Designing a minibinder against an anti-sigma-factor antagonist

A tyrosine ends the chain of this target, an anti-sigma-factor antagonist, and sits at the tip of a strand running through the binding site. The starting design, a 94-residue minibinder, was modelled with a strand of its own paired alongside.

Target sequence: MGVDYRANYGIGFKVNLNSDDCDFHLGEHLEDVLYDTHYRYFRVGCGNYTGEDDDYFVILGSVGDLSNLKELGEELKSFLLEKQLISEDQEADLVGGLYIY

Starting binder sequence: SSSDDDEAVEKFANFVIRILRILVESDVEISEEDVKVSEEYDEGKKGILIFVNKKVSKALLERVKETGDEEAEEILNLFFPGLDIELLEELLNN

All structures here were computed, and every change in binding reflects a model's prediction for that variant, with nothing measured.

At the start, the binder's second strand made backbone hydrogen bonds to the target's Gly96, Leu98 and Ile100, just short of that terminal Tyr101. The binder's first helix lay against the target's N-terminus, its first strand supplied salt bridges, and its later helices and a loop reached the target's Tyr9, Leu66 and Leu94. Each design below made one substitution in the running best and was compared with it.

Design 1. E7K left the modelled interaction about as strong as before. Glu7, in the binder's first helix, had hydrogen-bonded to the backbone of the target's Gly2 and rested against Val3. Lysine kept no steady contact, and a salt bridge from binder Glu33 to target Lys14 also disappeared. These contacts apparently mattered little, and the starting design remained the running best.

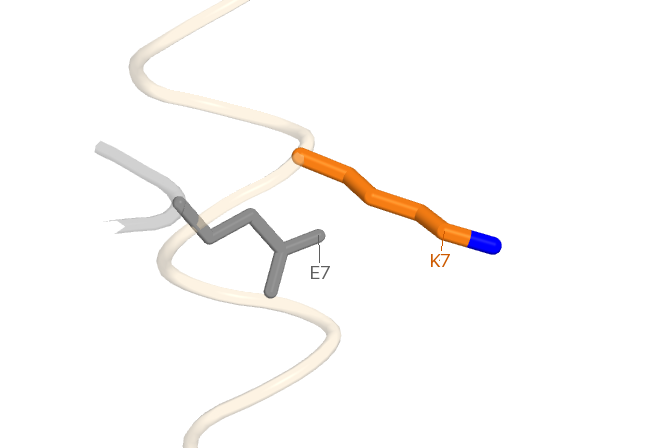
E7K, with the old binder laid onto the new pose and no target residue near enough to draw; close-ups show the old side chain in gray, the new one in orange and target residues in blue. Only one of the repeated predictions is pictured each time, with dashes for its possible hydrogen bonds; a bond that most other predictions lack is treated as absent in the text.

Design 2. E7Q also performed on a par with the starting design in silico. The neutral glutamine only grazed the target's Met1, Gly2 and Val3, giving up the hydrogen bond. With negative, positive and neutral side chains faring alike, charge seemed unimportant here. The substitution was not kept.

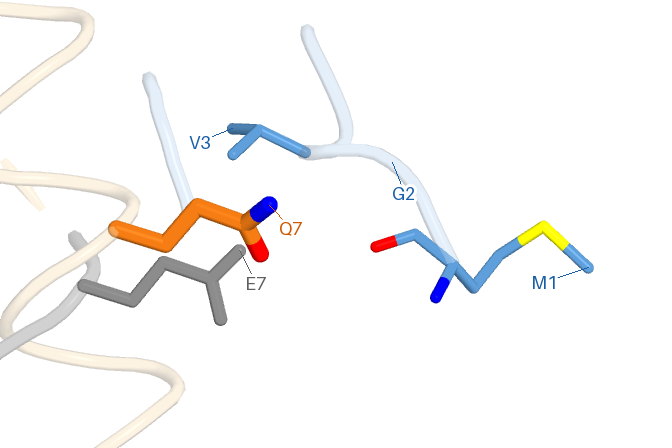
E7Q beside the target's Met1, Gly2 and Val3.

Design 3. V52I outperformed the starting design in silico. This position on the binder's second strand kept its backbone hydrogen bond to the target's Gly96 but no longer packed against it. Elsewhere, binder Ala8 gained contact with target Tyr101. Isoleucine retains the branching that suits a strand and adds a carbon, so it may have adjusted how the binder sat, though the local contacts offered no clear explanation. This became the running best.

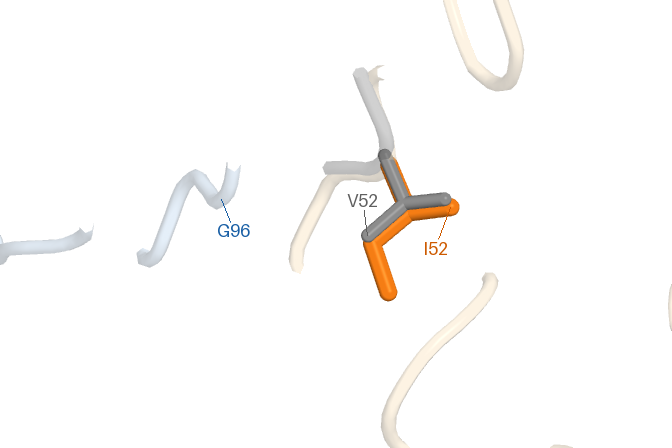
V52I next to the target's Gly96.

Design 4. E39P was expected to neither help nor hurt. Neither glutamate nor proline at this position in the binder's first strand held a steady contact with the target. Proline often disrupts strands because it lacks a backbone NH, but the model tolerated it here. The running best kept Glu39.

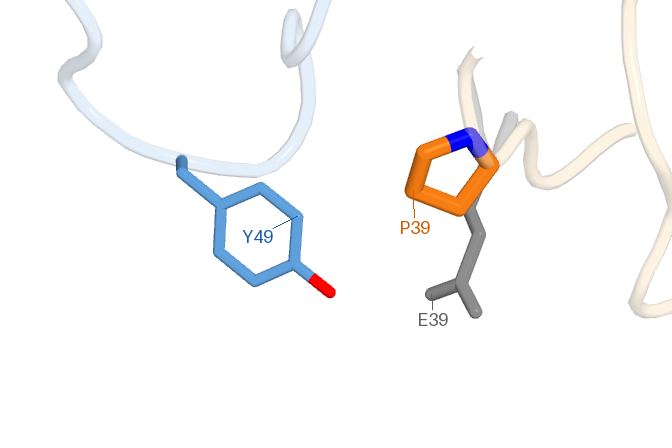
E39P with the target's Tyr49.

Design 5. I50A was expected to reduce affinity sharply. Ile50, in the middle of the binder's second strand, had formed a backbone hydrogen bond with the target's Leu98 and packed against Ile100. With alanine, the model could not place the binder confidently. Alanine can make the same backbone bond, so the likely losses were hydrophobic bulk and isoleucine's preference for strands. Ile50 stayed.

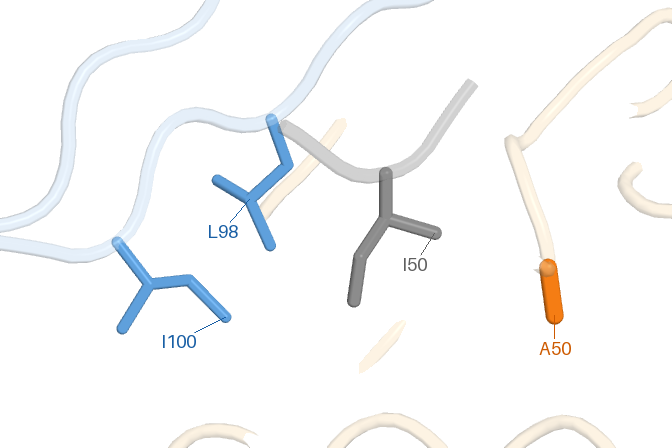
I50A laid onto the earlier design's pose, with the target's Leu98 and Ile100.

Design 6. With I85L, the modelled interaction got stronger. Neither side chain at this position in the binder's fourth helix touched the target steadily, and the only new contact was a distant hydrogen bond from binder Asp4 to the backbone of target Gly2. Leucine favors helices more than isoleucine does, so it may have steadied a helix whose other residues met the target. The running best now carried V52I/I85L.

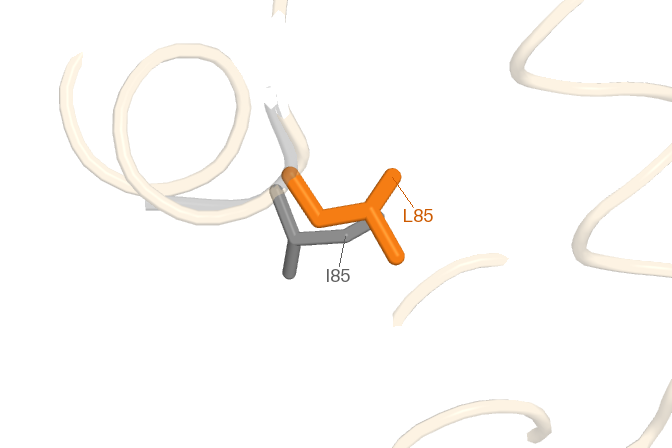
I85L, with no target residue close enough to be drawn.

Design 7. D42H underperformed the running best in silico. Asp42, in the binder's first strand, had formed a salt bridge with the target's Arg6 and lain against Tyr101. Histidine still touched both and hydrogen-bonded to the arginine, but the charge pair was gone, as was the contact between binder Ala8 and target Tyr101. A mostly neutral ring was probably a poorer partner for arginine than a carboxylate, and Asp42 was retained.

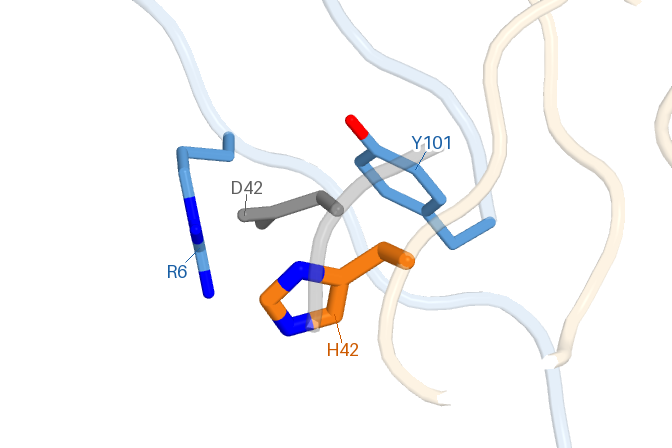
D42H with the target's Arg6 and Tyr101.

Design 8. L78K made the modelled interaction much weaker. Leu78, in the binder's third helix, had nestled against the target's Tyr5 and Leu98. Lysine still reached Leu98 but lost the tyrosine. Placing a charged group on this hydrophobic patch likely carried a cost in shed water, with no salt bridge to repay it. The substitution was dropped.

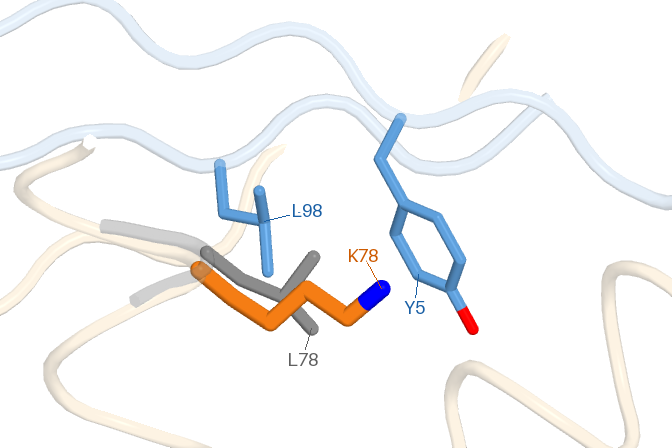
L78K against the target's Tyr5 and Leu98.

Design 9. L20R was expected to hurt binding. Position 20, in the binder's first helix, had no steady target contact as leucine or arginine. Farther along the binder, Asp4 lost its bond to target Gly2 and Ala8 left target Tyr101. Arginine may have disturbed the helix's packing within the binder, although the contacts could not establish that. Leu20 stayed.

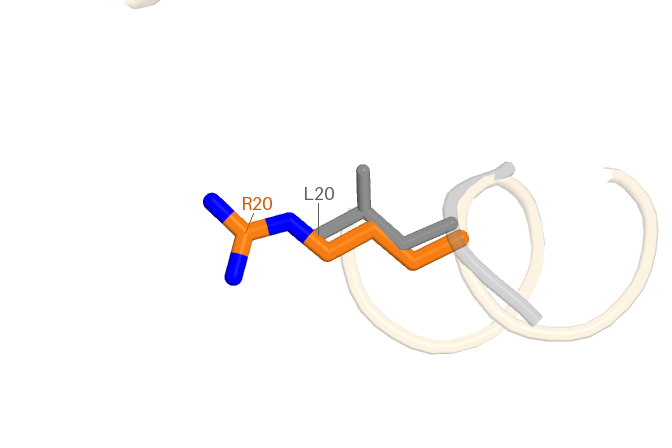
L20R, with no target residue within drawing range.

Design 10. P81M underperformed by a wide margin in silico. Pro81, in the loop after the binder's third helix, had packed against the target's Ala7 and Tyr9, with its backbone hydrogen-bonded to Tyr9. The methionine variant yielded no reliable pose. Proline's ring probably held the loop in shape for those contacts, which a long, flexible side chain could not do. Pro81 was kept.

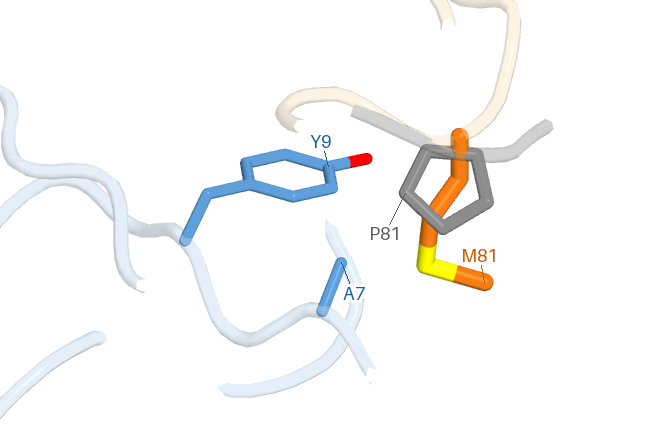
P81M with the target's Ala7 and Tyr9.

Design 11. A8S was expected to reduce affinity. Ala8, in the binder's first helix, had rested on the target's Tyr101, whereas serine merely brushed Val3. The same helix also lost the contacts of Glu7 with target Val3 and Phe15 with target Tyr5. Serine is more polar and less suited to helices, and either property could have loosened this edge. It was not carried forward.

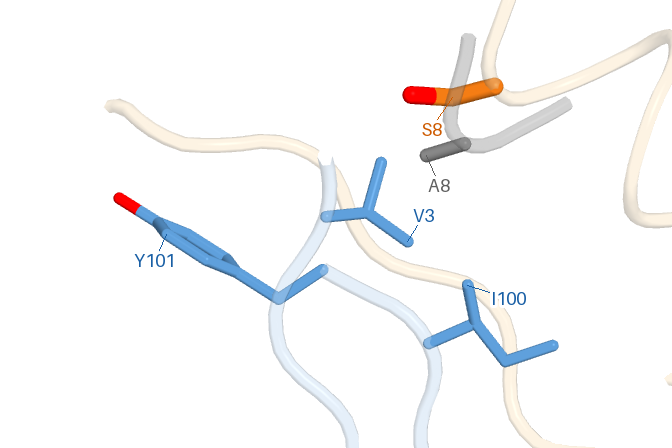
A8S near the target's Val3, Ile100 and Tyr101.

Design 12. The modelled interaction got far weaker with G47L. Gly47, in the binder's second strand, had only skimmed the target's Ile100 and Tyr101. Leucine packed against target Tyr99 and Tyr101, but binder Ala8 and Phe15 lost their hold on target Tyr101 and Tyr5. The added bulk may have wedged the first helix away, or the backbone may have needed glycine's freedom. Gly47 remained.

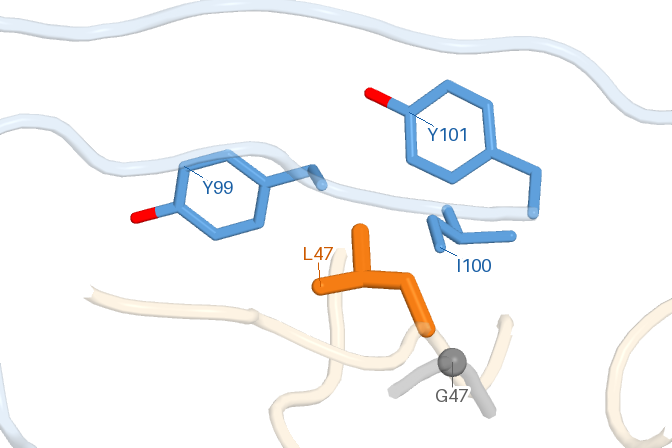
G47L alongside the target's Tyr99, Ile100 and Tyr101.

Design 13. E39L underperformed in silico. In the running best, binder Glu39 made only glancing contact with the target's Gly45, and leucine made no steady contact. The bond from binder Asp4 to target Gly2 also went. Since proline had been tolerated here in an earlier background, losing the charge was not a sufficient explanation, and the contacts left the cause unclear. Leucine was not kept.

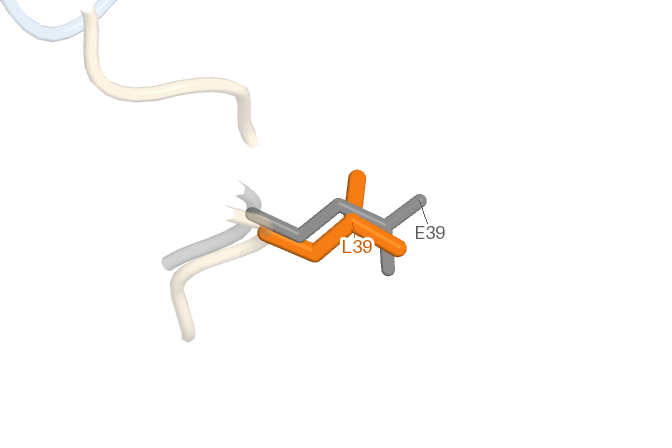
E39L, with no target residue near enough to show.

Design 14. I48Y was expected to enhance affinity. Tyrosine preserved the backbone hydrogen bond between this second-strand position and the target's Ile100, and binder Phe12 newly packed against that same isoleucine. The ring made no packing contact of its own with the target, so it may have acted by repositioning neighbors in the binder. Binder Asp4's bond to target Gly2 was lost here too, suggesting it was dispensable. The running best became I48Y/V52I/I85L.

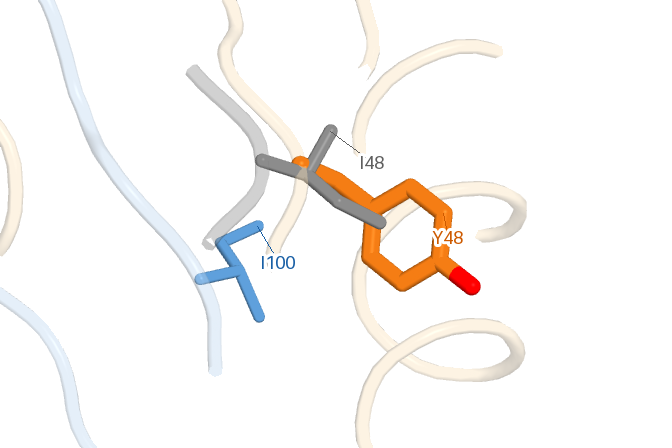
I48Y opposite the target's Ile100.

Design 15. L49S was expected to hurt binding badly. Leu49, on the binder's second strand, had packed against the target's Val44, while serine touched Tyr99 instead. Binder Lys36 also lost Val44, and the salt bridge from binder Glu40 to target Arg43 broke. A small polar side chain probably left a hydrophobic gap and unsettled the neighboring strand. Leu49 stayed.

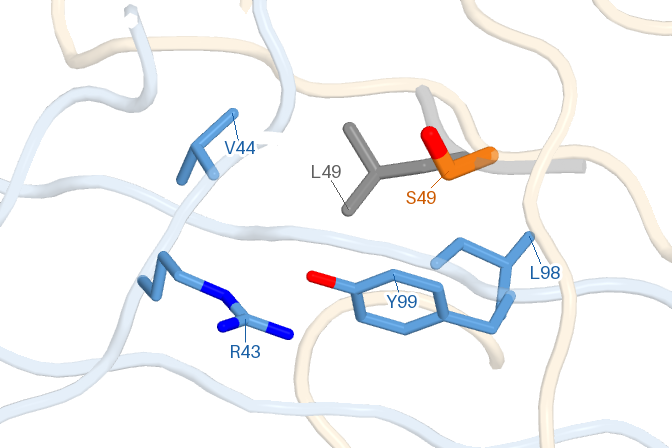
L49S among the target's Arg43, Val44, Leu98 and Tyr99.

Design 16. E7K, tried again on the current running best, left predicted affinity essentially unchanged. Binder Glu7 had packed against the target's Val3. Lysine scarcely touched it, but binder Lys11 picked up that contact. The position again looked indifferent to charge, and glutamate was retained.

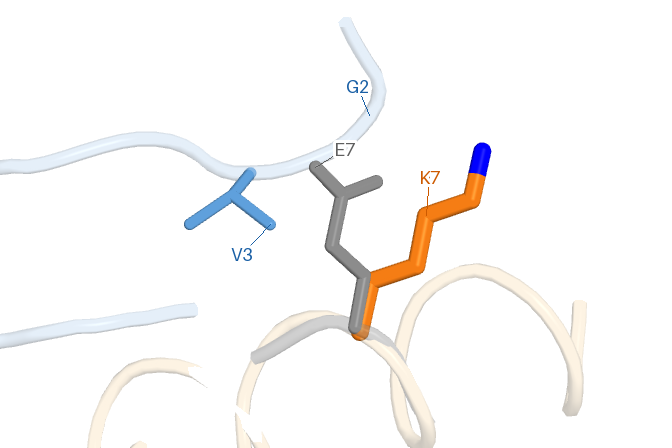
E7K near the target's Gly2 and Val3.

Design 17. F51W fell far short of the running best in silico. Phe51, on the binder's second strand, had packed against the target's Val44, Phe57 and Val95. Tryptophan touched the same residues, and binder Ile52 gained packing with target Gly96, so lost contacts did not explain the result. The larger ring may have fitted poorly in a pocket suited to phenylalanine. Phe51 was kept.

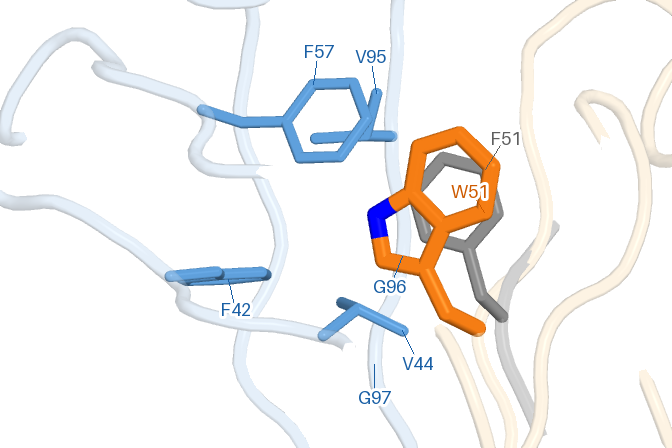
F51W with the target's Phe42, Val44, Phe57, Val95, Gly96 and Gly97.

The best overall was design 14, carrying I48Y/V52I/I85L. It far outperformed the starting design in silico, and its interface was predicted with confidence.

Final binder sequence: SSSDDDEAVEKFANFVIRILRILVESDVEISEEDVKVSEEYDEGKKGYLIFINKKVSKALLERVKETGDEEAEEILNLFFPGLDLELLEELLNN

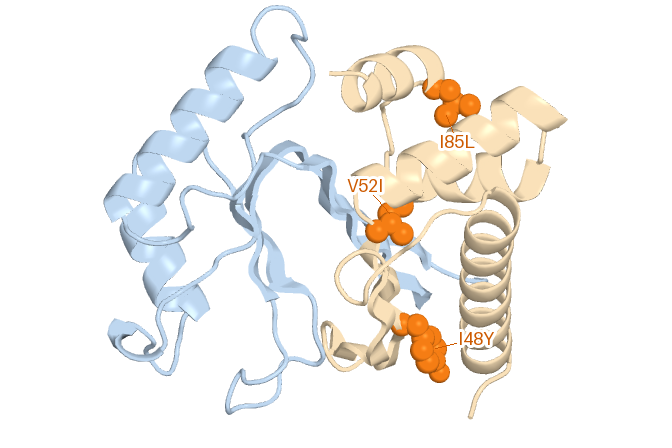
The final complex, with the target in pale blue, the binder in pale orange and the side chains that differ from the start as orange spheres.

For this target, the predictions favor a binder strand paired with the target's Gly96, Leu98 and Ile100 and backed by well-fitted hydrophobic side chains. On the binder, that means leucine at 49 against target Val44, isoleucine at 50, and phenylalanine at 51 against target Val44, Phe57 and Val95. Tyrosine at 48, isoleucine at 52 and leucine at 85 were each preferred, probably for indirect reasons.

Around that strand, the predictions favor binder Leu78 on the target's Tyr5 and Leu98, binder Pro81 at target Ala7 and Tyr9, binder Ala8 against target Tyr101, and an acidic binder residue at 42 facing target Arg6. Binder position 7 accepted every charge tried.

The substitutions the model disfavored most shrank binder positions 49 or 50, enlarged 47 or 51, put a charge at 78, or replaced the proline at 81. Arginine at 20 and leucine at 39 are also best avoided, as both weakened predicted binding without steadily touching the target.